Student: The target is a beta/gamma crystallin from Actinoplanes, possibly just one domain of it. The site mixes tyrosine rings and other greasy side chains with charged groups and loop backbone. How does a minibinder cover the greasy parts without leaving the polar ones short of partners?

The target sequence is MASPASAMPDARNLEVYSDANRLGIYKNIFATTEVRDFGVMGLNDKISSIATNGVSWCFFDHVGFGGDSFRMGAYQYKSNLTADGWNDRISSAQVC

The starting binder, 86 residues long, is SKEKVIKFAEKARDLIAEKYKDKELIEMVDNFIVNLKHFLAMGVISPVEAREEVKEHVKNMFKLEGKSEKEAKEILKKAEDAVYNQ

Structure prediction before any mutation:
């Protein structure tokens, strides 16, 4: 009877993968507007592909939203961050 | 059921692709359907919840692409009727 907390109703949903093409270690980020340190998920400097849902996200090369950054729009997919020069560089992210 | 809501989303995708030559809209729908299938498989969203989320996300995609909510609702009604009202 209880409805589980849903990752899909939350437009903030962010999916990150440690290898290109949705492979490797997978984390589904939901019910939050930020990840201050991907290292607590074992993904600091390991993220290689990303999918966004209904909002945009900004990604940073330092923990705590510091350093260089880039933005992904809603419902977008980056299959291989090497093409962007961001492979294995991401340390934090937040809705923007 | 899980199969029905996936068919609902896929039918909506087909109708959108048929009516609009908007590659960015189609890409957003395709990316959403991959996400939907994944969350249904993990059991973090129920098929009942997912049926409503398909509607909300398609409306959001139409808004992002400068299309009207009415257009999204017309597509969603056709898709929903095709899958659920046989």
């Amino acid at each position: 009877m209880a409805s589980p907390a849903s990752a899909m109703p939350d437009a903030r949903n962010l999916e990150v993968y440690s290898d290109a093409n949705r492979l490797g270690i997978y984390k589904n980020i939901f019910a939050t507007t930020e990840v201050r340190d991907f290292g607590v998920m074992g993904l600091n400097d390991k993220i290689s592909s990303i999918a966004t849902n209904g909002v945009s996200w900004c990604f940073f090369d330092h923990v705590g939203f510091g350093g260089d950054s880039f933005r992904m729009g809603a419902y977008q997919y980056k299959s291989n961050l090497t093409a962007d020069g961001w492979n294995d560089r991401i340390s934090s992210a937040q809705v923007c | 059921s899980k199969e029905k809501v996936i068919k609902f989303a896929e039918k909506a995708r087909d109708l959108i692709a048929e009516k609009y030559k908007d590659k960015e809209l189609i890409e957003m729908v395709d990316n959403f359907i991959v996400n939907l299938k994944h969350f249904l498989a993990m059991g973090v969203i129920s098929p009942v919840e997912a049926r409503e989320e398909v509607k909300e996300h398609v409306k959001n995609m139409f808004k992002l692409e400068g299309k009207s909510e009415k257009e999204a609702k017309e597509i969603l009604k056709k898709a929903e009727d095709a899958v659920y009202n046989q």

Tutor: We can take the candidates in turn, each made from the running best and compared with it. All structures and outcomes here are computed predictions, not experimental measurements. At the start, the binder's second and third helices face the target, with most contacts around target Met8 and Tyr75.

Student: What does F32L+N35D+G43P do?

Tutor: It is predicted to impair binding. Binder Phe32 and Asn35, in helix 2, rest against target Met8, while Gly43 sits in a loop with no steady contact. The candidate has no reliable placement on the target. A lost ring, an added charge or a stiffer loop could each be responsible.

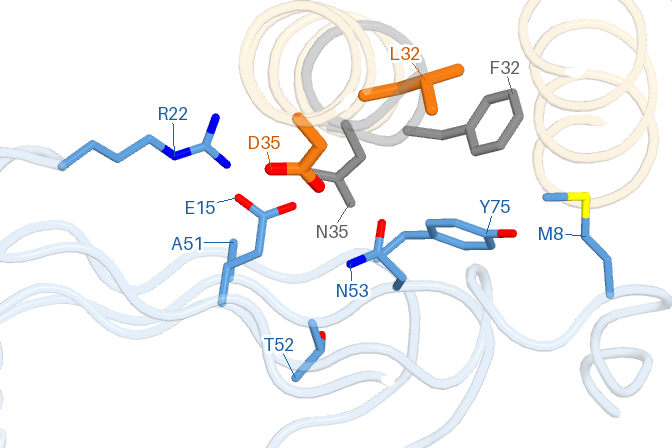
N35D and F32L near target Met8, Glu15 and Tyr75, with old side chains in gray, new ones in orange and target residues in blue. Throughout, dashed lines are the polar contacts of just the one model drawn; only those that persist from model to model count as bonds in the text.

Student: And V34Q+N35G+H57N?

Tutor: Computed binding goes down. Binder Val34 grazes target Arg22, and binder Asn35 meets Met8. His57, in helix 3, hydrogen-bonds to target Tyr75 and the Met8 backbone. Glycine may loosen helix 2, but the new arrangement is too uncertain to single out a cause.

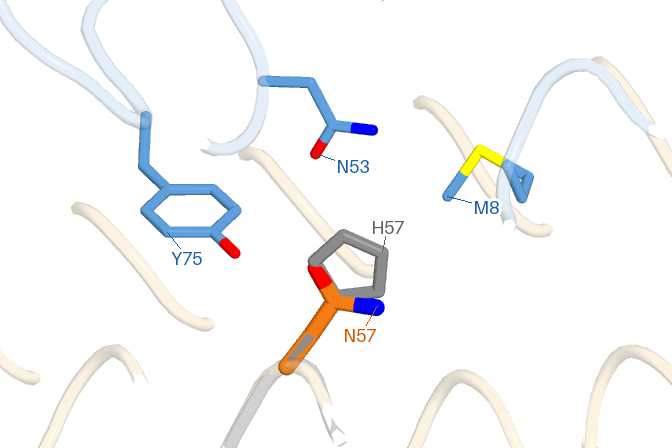
H57N laid onto the earlier pose, beside target Met8, Asn53 and Tyr75.

Student: How about L36E+I45A+L64I?

Tutor: That set is predicted to be harmful. Binder Leu36 only brushes target Met8, the binder's loop residue Ile45 covers Ser6, Met8 and Pro9, and its Leu64 leans on Tyr75. Removing greasy surface may be costly, though there is no dependable pose to confirm that.

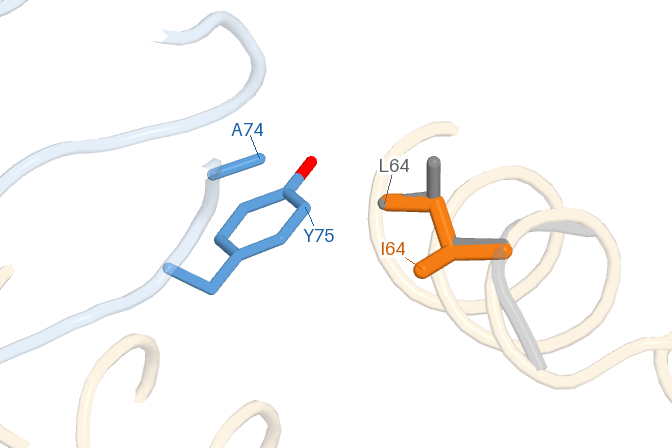
L64I overlaid on the earlier pose, near target Ala74 and Tyr75.

Student: What about M61F alone?

Tutor: It is predicted to weaken binding. Binder Met61, in helix 3, lies against target Tyr75, and with phenylalanine the placement becomes unclear. Aromatic rings often pair well, but this spot may need methionine's slim, flexible chain.

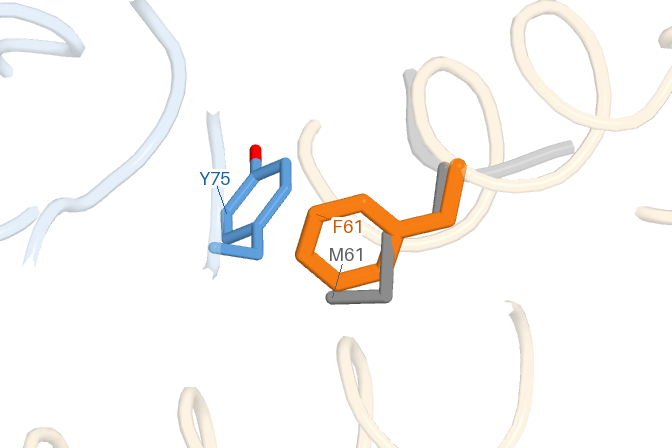
M61F laid onto the earlier pose, next to target Tyr75.

Student: What happens with E49M+E53R+L64R?

Tutor: Computed binding falls. All are in helix 3, where Glu49 has no steady partner, Glu53 touches target Met8 and Pro9, and Leu64 touches target Tyr75. The new contacts cannot be trusted. Arginine may be a poor substitute for leucine beside that ring, but the helix also becomes much more positive.

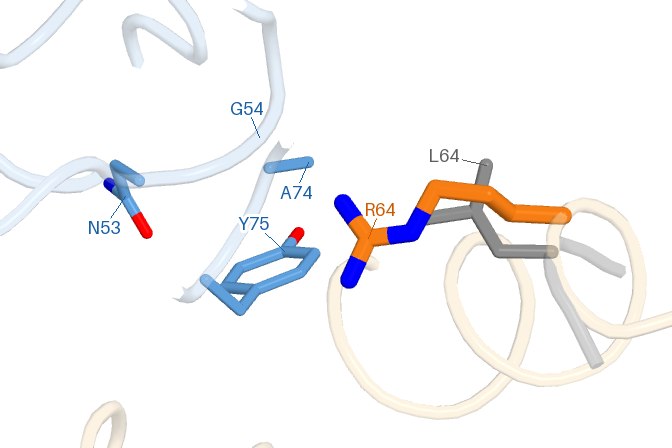
L64R overlaid on the earlier pose, near target Asn53, Ala74 and Tyr75.

Student: And V44L+H57E+M61W?

Tutor: This is predicted to be damaging, so the starting design remains the running best. Binder Val44 skims target Ala5 and Ser6, while binder His57 and Met61 both meet Tyr75. No clear pose emerges. Tryptophan may crowd position 61, as phenylalanine may, but here it is not isolated.

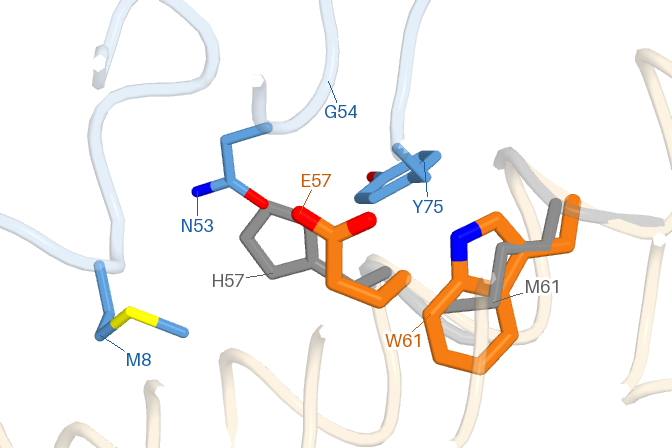
H57E and M61W laid onto the earlier pose, with target Met8, Asn53 and Tyr75.

Student: What does H38W+E56Q+N60I do?

Tutor: It is predicted to improve binding greatly, and becomes the running best. Binder His38 hardly reaches target Tyr17, whereas Trp38 lies against Arg22 and Leu23. Binder Gln56 hydrogen-bonds to the target's Met8 backbone, where Glu56 has no steady contact. Binder Ile60 trades asparagine's hydrogen bond to target Tyr75 for packing against Tyr75 and Asp10.

The pose also shifts: binder Phe32 and Asn35 reach target Met1, Asn35 bonds to target Glu15, and binder Glu53 leaves Pro9. A broader ring, an amide that can donate to backbone and a greasy neighbour for tyrosine could all contribute.

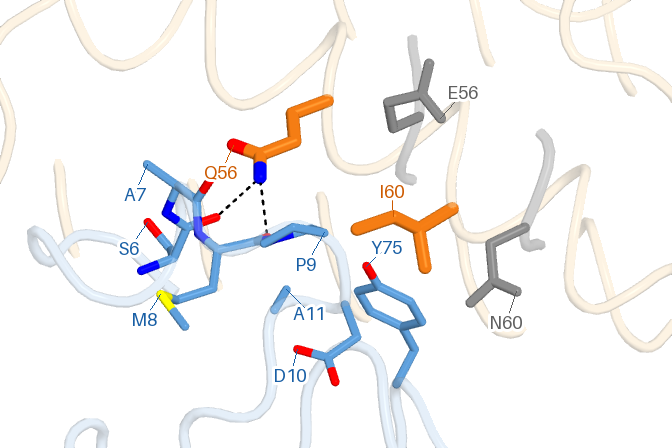
N60I and E56Q beside target Met8, Asp10 and Tyr75.

Student: On that new background, what about H57N alone?

Tutor: Computed binding drops sharply. Binder His57 both touches and hydrogen-bonds to target Tyr75, and with asparagine the binder has no settled position. In this particular setting, the smaller amide seems unable to stand in for the ring.

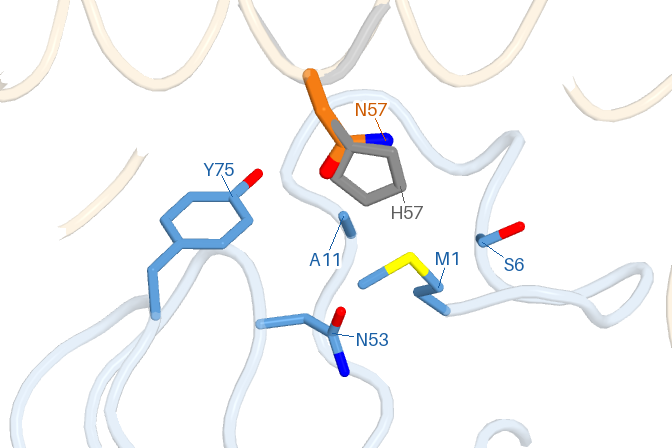
H57N overlaid on the earlier pose, near target Ala11, Asn53 and Tyr75.

Student: And N35G+W38Q+Q56E?

Tutor: Together they are predicted to be very harmful. Binder Gly35 loses asparagine's hydrogen bonds to target Glu15 and Arg22. Binder Gln38 still touches Arg22 and bonds to its backbone, but gives up target Leu23. Binder Glu56 loses the bond to the Met8 backbone, plausibly because a carboxylate has no hydrogen to donate. Any of these losses may matter.

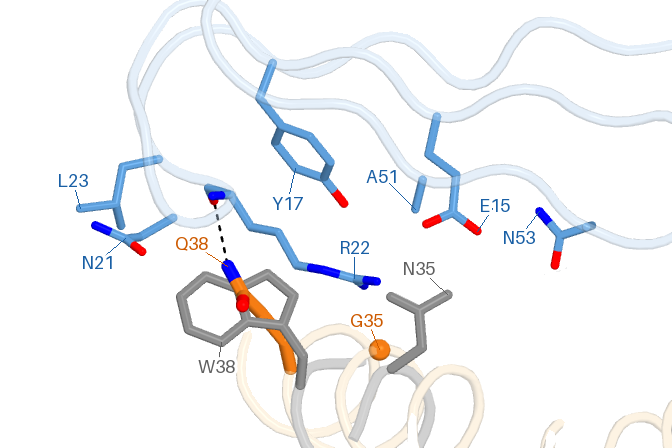
W38Q and N35G facing target Glu15, Arg22 and Leu23.

Student: How does F32M fare?

Tutor: It is predicted to weaken binding severely. Binder Phe32 touches target Met1, while Met32 finds no steady partner. The pose shifts, binder Asn35 and Phe39 also leave Met1, and binder Glu53 loses a hydrogen bond to Ser6. The rigid ring may help set how the helices sit on the target.

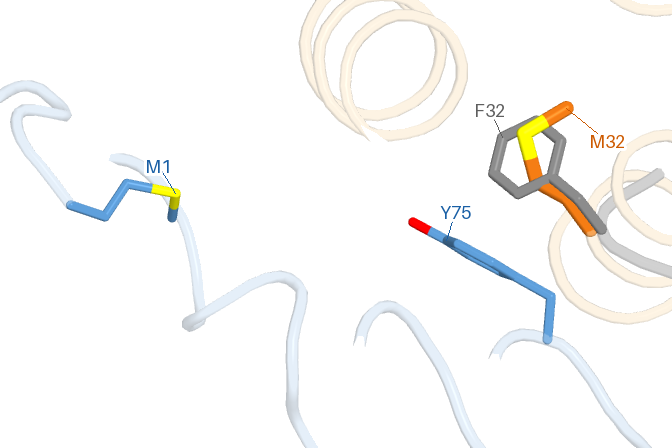
F32M with target Met1 and Tyr75.

Student: What about E27Y?

Tutor: Computed binding goes down. In helix 2, Tyr27 rests on target Gln76, which Glu27 only grazes. The binder moves and gains other contacts, but its Asn35 loses target Met1 and the bond to Glu15. The added contacts apparently do not repay the rearrangement.

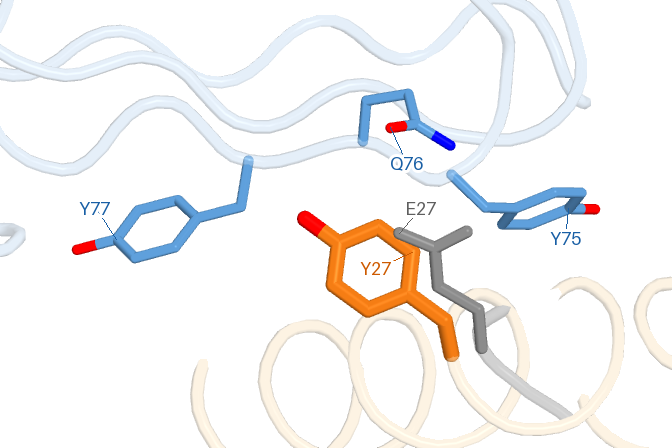
E27Y beside target Tyr75, Gln76 and Tyr77.

Student: And V34D?

Tutor: This change is predicted to be helpful, and it joins the running best. Binder Asp34, like valine, only skims target Arg22. Elsewhere, binder Glu53 gains a hydrogen bond to target Ser3, and binder Phe32, Asn35 and Phe39 leave Met1, so that contact seems dispensable. Attraction between aspartate and arginine is plausible, but no salt bridge appears, and the contacts do not really explain the gain.

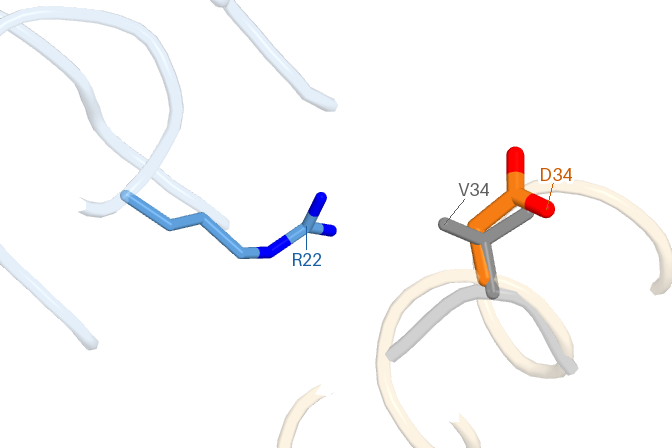
V34D near target Arg22.

Student: What does E27K+N35H+M61R do?

Tutor: It is predicted to be highly damaging. Binder Glu27 is peripheral, but Asn35 bonds to target Glu15 and Arg22, and binder Met61 lies against Tyr75. The candidate cannot be placed reliably. Histidine may not fit the amide's bonding geometry, and arginine brings charge to a greasy contact.

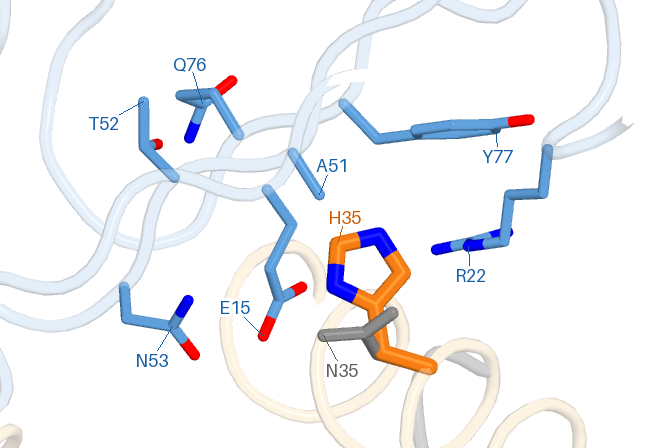
N35H laid onto the earlier pose, near target Glu15 and Arg22.

Student: How about W38K+F39R+I60K?

Tutor: Computed binding falls steeply. In the running best, Trp38 covers target Arg22 and Leu23, Phe39 meets target Glu15 and Tyr26, and Ile60 meets target Tyr75. Making them all positive leaves no credible pose. Lost packing or repulsion from Arg22 could be involved, but no single change can be blamed.

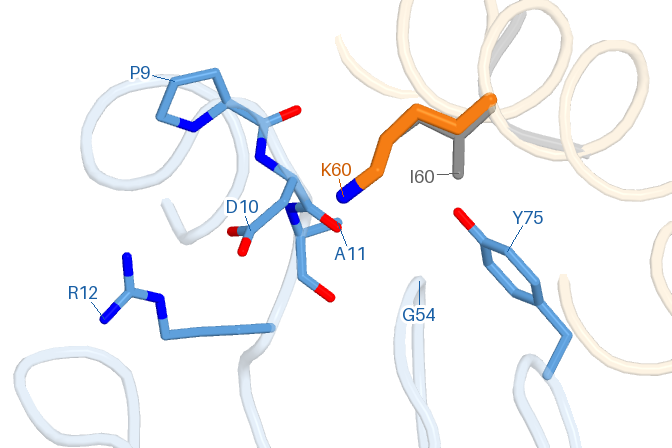
I60K overlaid on the earlier pose, with target Asp10, Ala11 and Tyr75.

Student: And F39K+V54I+H57N?

Tutor: This candidate is predicted to strengthen binding, and becomes the running best. Binder Lys39 keeps phenylalanine's contact with target Glu15 and adds a salt bridge to it. It leaves target Tyr26, which binder Met42 picks up. Binder Trp38 gains target Tyr17 and a hydrogen bond to the Arg22 backbone. In helix 3, position 54 has no steady contact before or after, and Asn57 keeps histidine's packing and bond with target Tyr75 but loses Asn53.

The salt bridge is an attractive explanation, though it is not isolated. H57N alone is predicted to be very harmful on the earlier background, so its effect seems to depend on its neighbours.

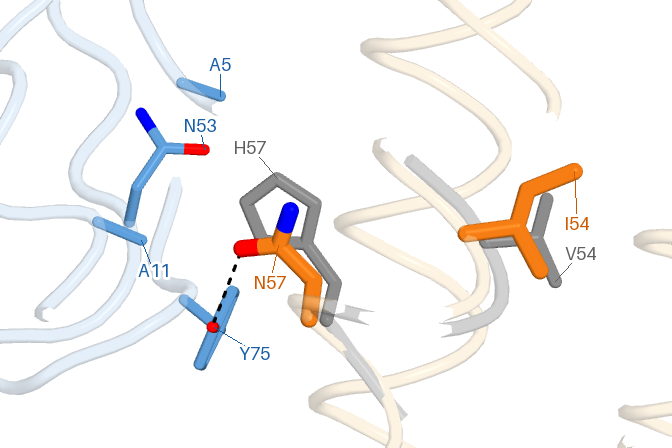
H57N and V54I with target Ala5, Ala11, Asn53 and Tyr75.

Student: What about N31Q+W38V+Q56Y?

Tutor: It is predicted to impair binding greatly. In helix 2, Gln31 touches target Tyr75, Gln76 and Tyr77 but loses asparagine's bond to the Tyr75 backbone. Binder Val38 keeps only the packing against Arg22. Binder Tyr56 touches target Ser6 and Ala11 and bonds to the backbone of Met8 and Asp10. These gains may not make up for losing the broad tryptophan ring or the Asn31 bond.

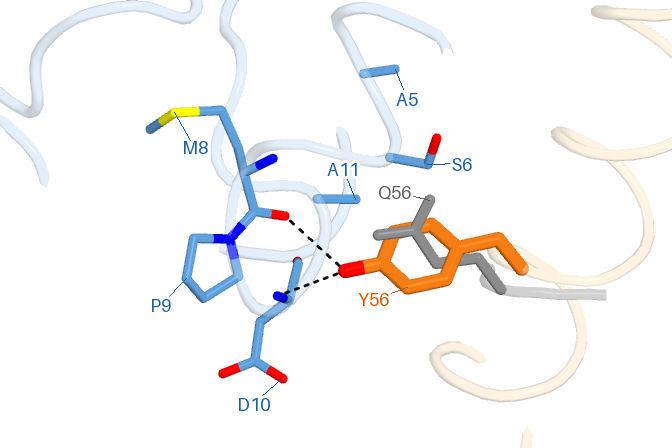
Q56Y beside target Ser6, Met8, Asp10 and Ala11.

Student: Which design is best overall?

Tutor: The one carrying H38W+E56Q+N60I, then V34D, then F39K+V54I+H57N. Its computed binding is far better than the start's, and its interface is predicted with confidence.

Its sequence is SKEKVIKFAEKARDLIAEKYKDKELIEMVDNFIDNLKWKLAMGVISPVEAREEIKQNVKIMFKLEGKSEKEAKEILKKAEDAVYNQ

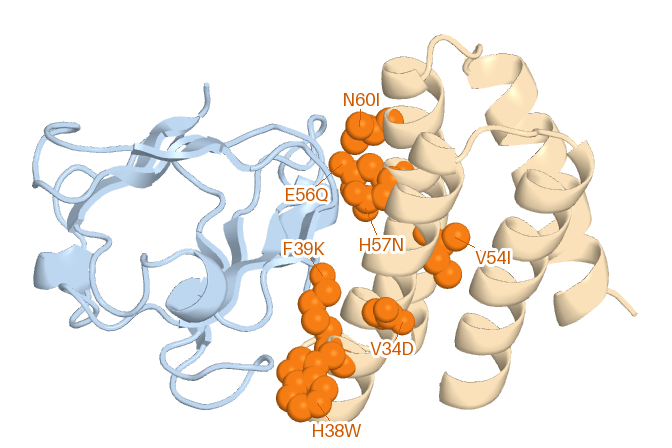
The whole final complex, with the target pale blue, the binder pale orange and side chains that differ from the start as orange spheres.

Student: So what does this target want from a binder?

Tutor: The predictions favor a mostly greasy cradle for target Tyr75, built from binder Met28, Phe32, Ile60, Met61 and Leu64, with hydrogen bonds from Asn31 and Asn57. They favor a broad aromatic at binder position 38, over target Tyr17, Arg22 and Leu23. They also favor matched polar groups: a small amide at 35 for target Glu15 and Arg22, lysine at 39 for Glu15, an acid at 34, and a donor such as glutamine at 56 for the target's backbone at Ser6 and Met8. Several of these preferences rest on combined changes or on contacts alone.

Single changes argue against methionine at 32, phenylalanine at 61 and tyrosine at 27, and against asparagine at 57 without accompanying changes. Less directly, the predictions disfavor shrinking Trp38, replacing Asn35 and putting charged side chains into the cradle around target Tyr75.